Designing a minibinder against a tail assembly chaperone

Our starting design is a helical minibinder of 83 residues, set against a tail assembly chaperone, or possibly one domain of it. All the structures and binding effects discussed here are computed, and none is measured.

Target: MTSDEDLEYTLESTTRTFTVVLHNAPATKRPYATMAMLPTRAIITECTGGRSPDVNLHGFLILNGKPTKRTTDERFGDVLNPSERMNHAPDWVRDLVADVLAKADGDE

Starting design: PSLAEEILSSGKSRKEIIEILKKLLEEAKNSENYTEKLVKDMEKILSDLINMPLSDDDFERDVKYAVEEYELIEDGEGAGLNN

Predicted structure:
């Protein structure tokens, strides 16, 4: 490769996405009394320098204590920000995200 | 795409979306698969959508919840809740 073929660029941001299979996640309550959700998968997205990470939980609706075959998701933004009360993420979700990111960053 | 995604991506105002949900509620009330508990959930969700100053995220979440209740009714999944 000659030097006149080198591209000039600046890296503006990096996004990491983690797909996590959940084997024993607790059911999450909904604000309305009849339904809950059993999470089976989490998609965690982290963007450098941004307000992140975000989490999308995927799973099955539970009706009257019994799982159905209908799927749904629950989204939480900026889940590690302690001042962000409006994200409503359960503690186990925050713990999961922190653990996944720590392991991805290695033993530092 | 799901029915909730179609409604939310339609470009309709909150008021128009609420009117759609009112129609779905009437369908659920008259359904062969009428399920009192799920209809009461839908009524509560609709009341909150009308009366509360919800953020865009909370509004969309509650619309999704109302549509999911409707779909469970129409699919007959609520039959175990009827006497």
């Amino acid at each position: 490769m000659t030097s006149d073929e080198d591209l000039e660029y600046t890296l503006e941001s990096t996004t990491r996405t983690f797909t996590v299979v959940l084997h024993n996640a607790p059911a999450t309550k909904r604000p309305y009394a009849t339904m809950a959700m059993l999470p089976t998968r989490a998609i965690i997205t982290e963007c450098t320098g941004g307000r992140s990470p975000d989490v999308n939980l995927h799973g099955f609706l539970i009706l009257n204590g019994k799982p159905t075959k209908r799927t749904t998701d629950e989204r939480f933004g900026d889940v590690l920000n302690p001042s962000e009360r409006m994200n409503h993420a359960p503690d186990w979700v925050r713990d999961l995200v922190a653990d996944v990111l720590a392991k991805a960053d290695g033993d530092e | 795409p799901s029915l909730a995604e179609e409604i939310l991506s339609s470009g309709k105002s909150r008021k128009e979306i609420i009117e759609i949900l009112k129609k779905l509620l009437e369908e659920a009330k008259n359904s062969e698969n009428y399920t009192e508990k799920l209809v009461k959930d839908m009524e509560k969700i609709l009341s909150d959508l009308i009366n509360m100053p919800l953020s865009d995220d909370d509004f969309e979440r509650d619309v999704k919840y109302a549509v999911e209740e409707y779909e469970l009714i129409e699919d007959g999944e609520g039959a175990g809740l009827n006497n």

The binder meets the target mostly through helix 4. Its Y65 lies across target R30, P31, Y32 and E74, while its K64, E68, E71 and D75 pair with oppositely charged target side chains. Helix 3 reaches target Y32 and T34, and binder L81, in the final loop, touches target L63 and N64. Each variant is built on, and compared with, the best design so far, which we call the parent sequence.

What does D62→M, in helix 4, do?

Prediction: The variant ranks higher and becomes the parent sequence. The aspartate both touches and hydrogen-bonds to target Y32; methionine gives up the bond but stays against the ring. A flexible, nonpolar chain plausibly suits that aromatic surface better than a charge that must shed water. Binder R61 also gains a salt bridge to target E74, and binder L72 reaches target T68.

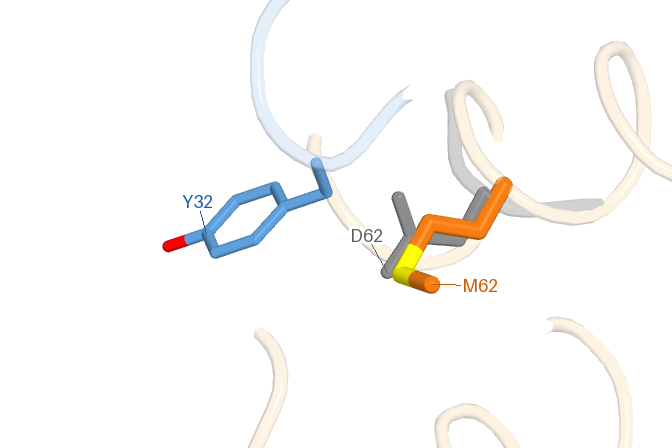
D62→M beside target Y32, with the old side chain gray, the new one orange and target residues blue. Here and below, any dashes link polar atoms that lie close in one sampled model; only those that persist from model to model count as bonds in the text.

How does R61→M + L72→F, both in helix 4, fare?

Prediction: Computed affinity decreases, so we keep the parent sequence. Methionine touches target E74 and R75 but cannot reproduce the arginine's salt bridge to the first or its hydrogen bond to the backbone of the second. Phenylalanine retains the leucine's contacts and adds target L63. The lost polar bonds may outweigh that addition, though neither mutation is tested alone.

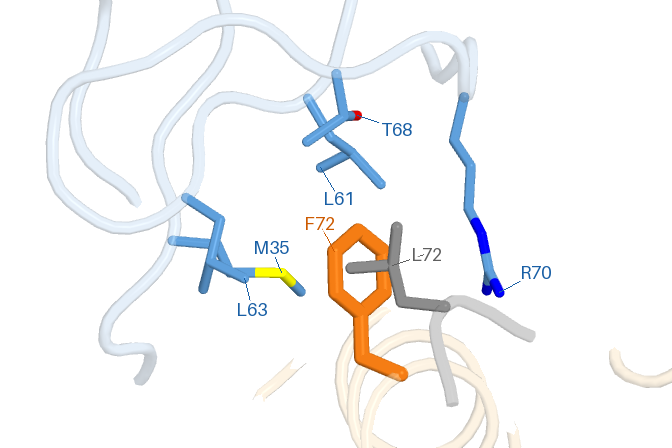
L72→F among target M35, L61, L63, T68 and R70.

Back at position 62, what about M62→W?

Prediction: This variant is far inferior by the score. Tryptophan rests against target P31 instead of Y32. Binder Y65 loses its own contact with Y32, and binder E68 leaves target L61. The large, rigid ring seems to disturb its neighbors in a space that accommodates methionine.

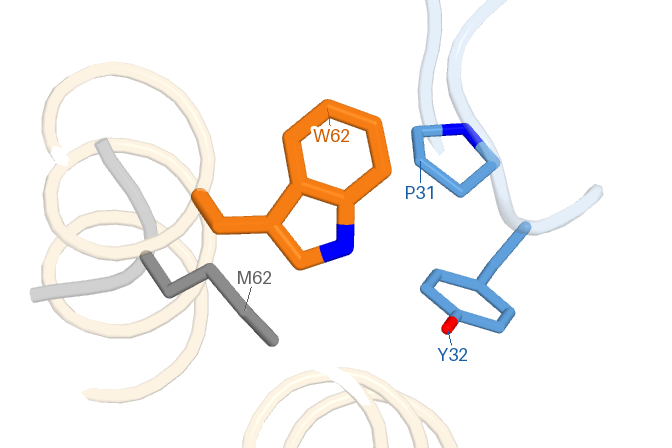
M62→W with target P31 and Y32.

What follows from D58→S + D75→V, at opposite ends of helix 4?

Prediction: The pair ranks lower. D58 lies against target Y32 and hydrogen-bonds to it, whereas the shorter serine makes no lasting contact. D75 forms a salt bridge with target R70, which uncharged valine only grazes. Either loss could explain the result.

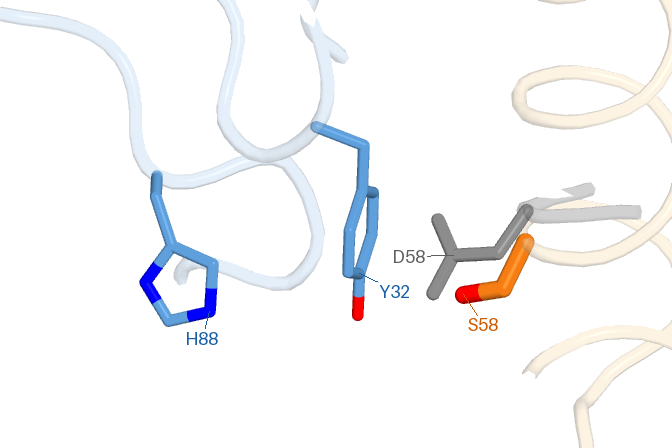
D58→S with target Y32 and H88.

Suppose we make D58→E + E71→G in the same helix?

Prediction: The variant ranks far lower, and its placement on the target is too uncertain to read new contacts. The aspartate that meets target Y32 is lengthened, and a glutamate that bridges to target R70 is removed. Glycine also tends to destabilize helices. This pair cannot tell us which change matters more.

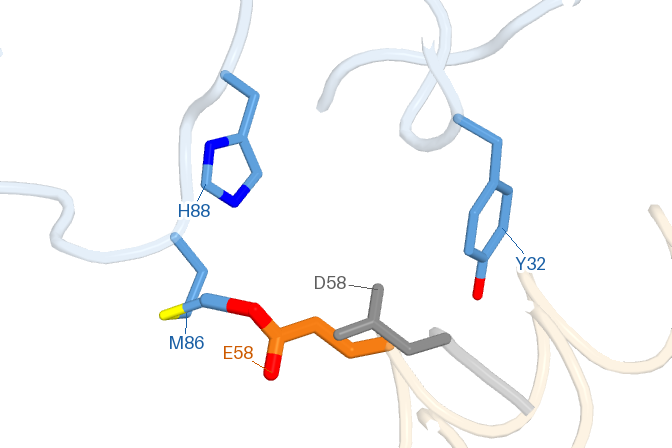
D58→E with target Y32, M86 and H88.

What happens with E68→R, midway along helix 4?

Prediction: Modelled affinity decreases sharply, and no reliable binding arrangement emerges. In the parent sequence, E68 forms a salt bridge with target R30, hydrogen-bonds to target T72 and lies against target L61. Arginine would remove the bridge and bring a bulkier, positive group toward R30. With only one mutation, the loss traces to this position.

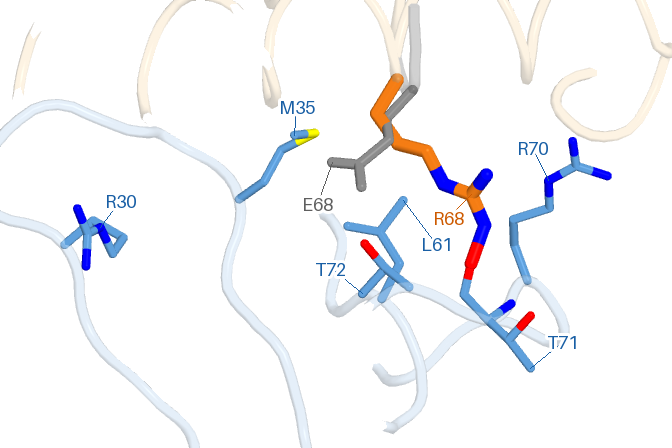
E68→R amid target R30, M35, L61, R70, T71 and T72.

And E68→A + E71→W?

Prediction: These rank far lower too, with no dependable docking. Alanine cannot make the glutamate's bonds to target R30 and T72, and tryptophan cannot form a salt bridge with target R70. Alanine brings no positive charge, so simply removing acids from this basic patch may be costly, although the tryptophan's bulk could also contribute.

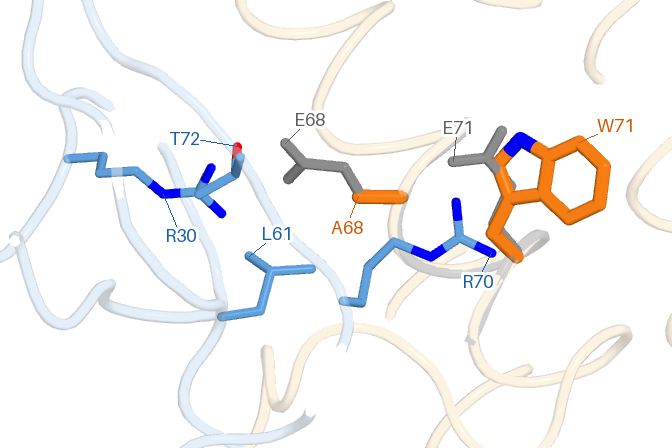
E68→A + E71→W laid onto the earlier design's pose, with target R30, L61, R70 and T72.

Where does K64→N + D75→E, again in helix 4, leave us?

Prediction: It is inferior by the score. Glutamate at 75 preserves the salt bridge to target R70. Asparagine at 64, however, loses the lysine's bridges to target D73 and E74 and its hydrogen bond to the D73 backbone. That makes K64→N the likelier cause, even though it removes a positive charge from near target R30.

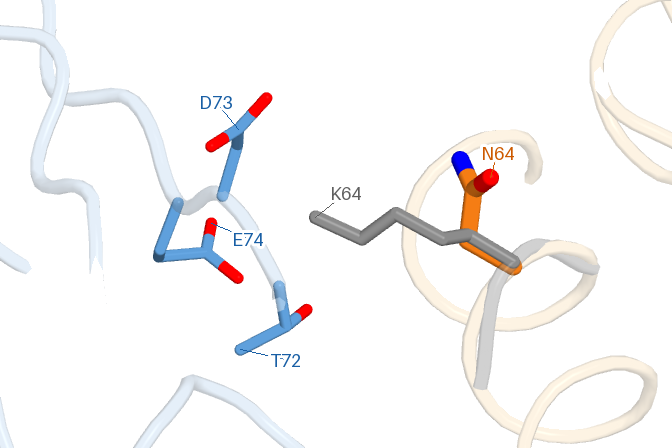
K64→N with target T72, D73 and E74.

What is the effect of Y65→Q, on the same helix?

Prediction: There is a large decrease in predicted affinity, and the binder's position becomes uncertain. The tyrosine spreads over target R30, P31, Y32 and A33 and hydrogen-bonds to the P31 backbone and to target E74. Glutamine can form hydrogen bonds but has no broad, flat face, which suggests that the ring helps seat the helix.

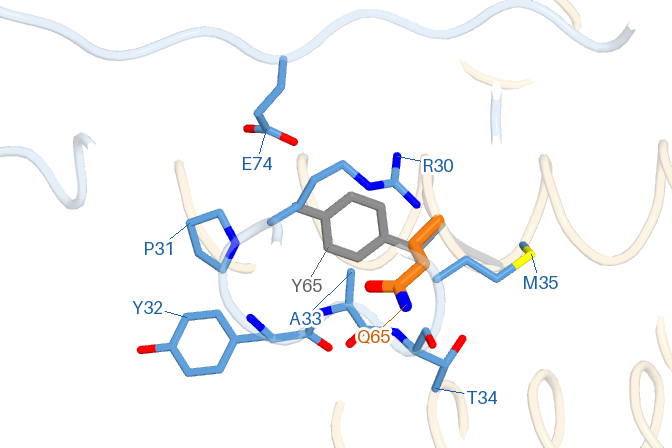
Y65→Q laid onto the earlier design's pose, with target R30, P31, Y32, A33, T34, M35 and E74.

How about E68→L + E71→A?

Prediction: The variant falls far below the parent sequence in rank, without a trustworthy model of the complex. Leucine might seem a natural partner for target L61, and both replacements are comfortable in helices. Yet neither can pair with target R30 or R70, and nonpolar contact apparently does not compensate.

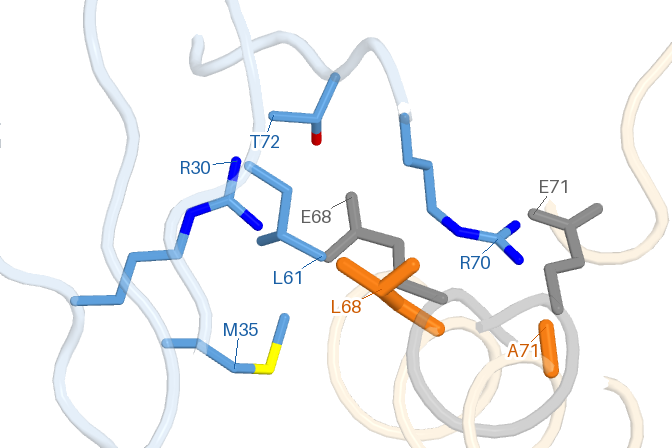
E68→L + E71→A with target R30, M35, L61, R70 and T72.

What do we get from D58→E + E68→Q?

Prediction: Expected affinity decreases steeply, and the docking is again unresolved. Glutamine has nearly the shape of glutamate and could still hydrogen-bond to target T72, but it lacks the charge to pair with target R30. This points toward charge at 68, provided the longer side chain at 58 is not responsible.

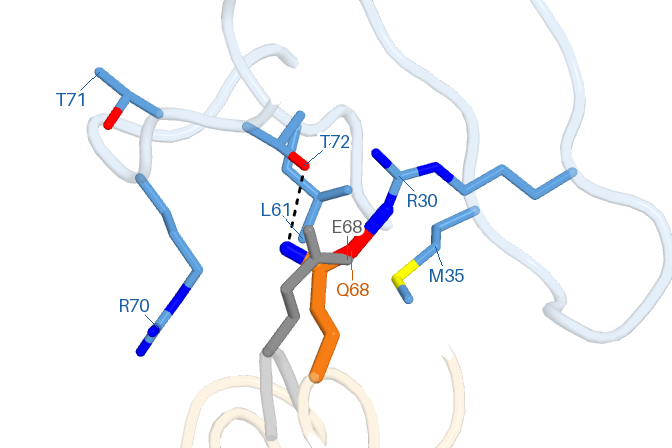
E68→Q with target R30, M35, L61, R70, T71 and T72.

Next, what of M62→I + E68→K?

Prediction: By the score it is far inferior, and the complex cannot be modelled with confidence. Lysine, like arginine, would put a positive charge beside target R30, which may suffice to explain the drop. We therefore learn little about whether branched isoleucine can replace methionine against target Y32.

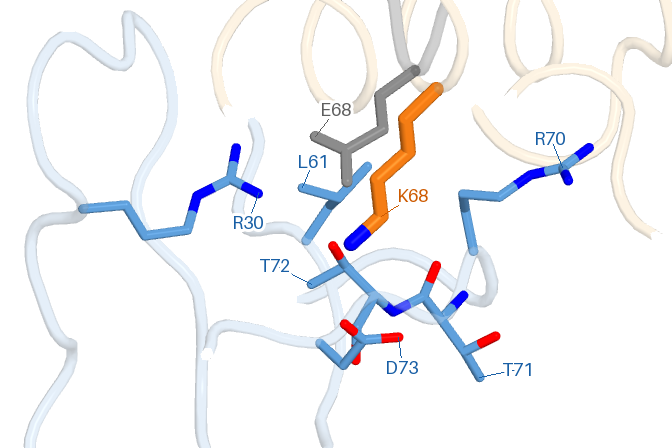
E68→K laid onto the earlier design's pose, with target R30, L61, R70, T71, T72 and D73.

What does D58→E do on its own?

Prediction: It ranks lower. The glutamate loses the aspartate's contact and hydrogen bond with target Y32 and merely brushes target M86. The charge is unchanged, so reach seems to matter. This loss is smaller than in either pairing that included D58→E, implying that E71→G and E68→Q each added a cost in those variants.

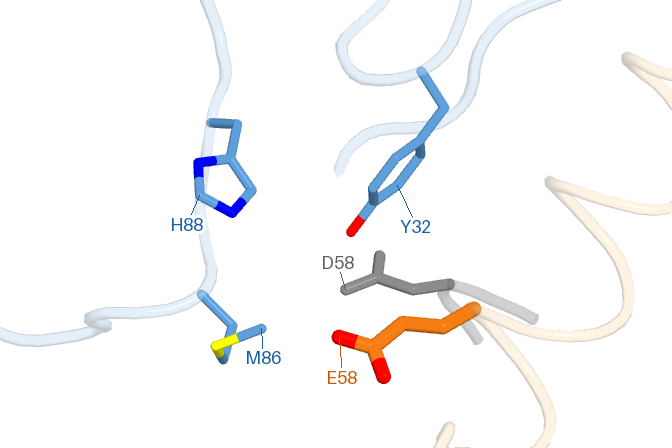
D58→E with target Y32, M86 and H88.

Moving to the binder's final loop, how does A79→E + G80→Y fare?

Prediction: Computed affinity increases, and both mutations enter the parent sequence. Neither original residue holds on to the target. E79 now lies along target K69, with a salt bridge and a backbone-to-backbone hydrogen bond. Y80 settles against target L63, K66 and T68 and hydrogen-bonds to target N64.

Binder L81 also shifts, leaving target L63 for F60 and forming a backbone hydrogen bond with target P67. The loop appears to become a further anchor, though we cannot divide the credit between the mutations.

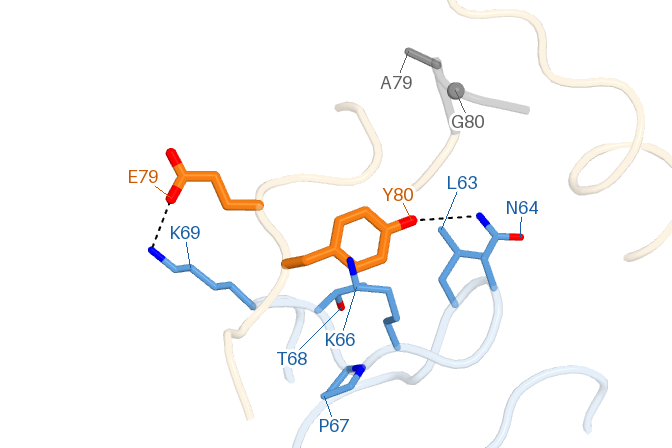
A79→E + G80→Y, with the old binder laid onto the new pose, beside target L63, N64, K66, P67, T68 and K69.

What about M42→F, in helix 3?

Prediction: The rank is essentially unchanged, and we keep methionine. Neither side chain engages the target consistently, so the aromatic ring adds no binding surface. Some contacts shift at binder R61, E71 and E79, with no evident net effect.

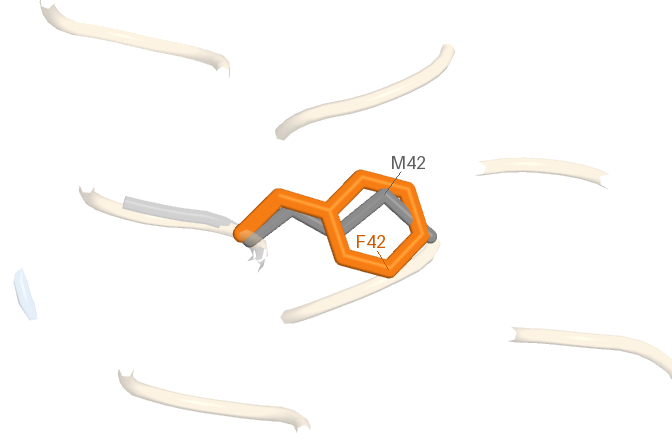
M42→F, with no target residue near enough to be drawn.

In the final loop again, what does G78→V do?

Prediction: The variant is superior by the score and becomes the parent sequence. Glycine offers no side chain, whereas valine nestles against target L63 and T68. Binder E77 gives up its contact with L63, and binder Y80 loses its hydrogen bond to target N64. Covering the leucine with a nonpolar group, and perhaps stiffening the loop, seems to outweigh those losses.

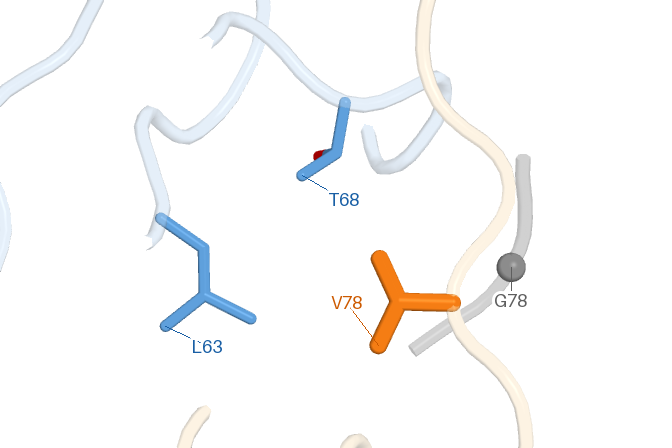
G78→V against target L63 and T68.

What happens with N30→K + Y80→G, in helix 2 and the final loop respectively?

Prediction: Modelled affinity decreases greatly, so neither mutation is kept. Binder position 30 makes no persistent target contact with either side chain. Glycine at 80 abandons the tyrosine's contacts with target L63, K66 and T68. Binder V78 also leaves target T68, and binder E79 loses its backbone bond to target K69. Removing the tyrosine probably loosens the loop, although an effect of N30→K is not excluded.

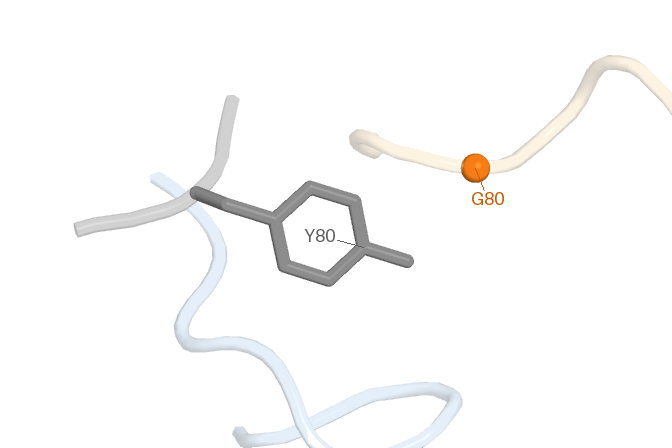
Y80→G, with the old binder laid onto the new pose and no target residue near enough to be drawn.

The best design overall carries D62→M + G78→V + A79→E + G80→Y. It ranks far higher than the starting design, and its interface is predicted with confidence.

Final design: PSLAEEILSSGKSRKEIIEILKKLLEEAKNSENYTEKLVKDMEKILSDLINMPLSDDDFERMVKYAVEEYELIEDGEVEYLNN

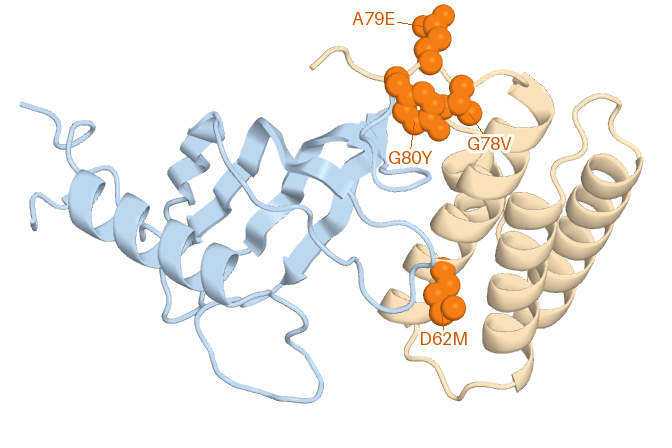
The whole final complex, with the target pale blue, the binder pale orange and side chains that differ from the start as orange spheres.

So what does this target want from a binder? The predictions favor a helix with an aromatic ring at 65, tyrosine here, over the target's R30 to A33 loop, and a glutamate at 68 facing target R30 and T72. Beside target Y32, they favor a short acid at 58 and a flexible, nonpolar methionine at 62. With less certainty, since these positions change only in pairs, they favor acids at 71 and 75 for target R70, and long, basic side chains at 61 and 64 for target E74 and D73.

Beyond the helix, the predictions favor a loop that grips the target from L63 to K69: valine at 78 and tyrosine at 80 against target L63 and T68, and an acid at 79 for target K69, with binder L81 alongside. They argue against reversing or removing the charge at 68, losing the ring at 65, putting tryptophan at 62, lengthening the acid at 58, and leaving glycines where this loop can meet the target.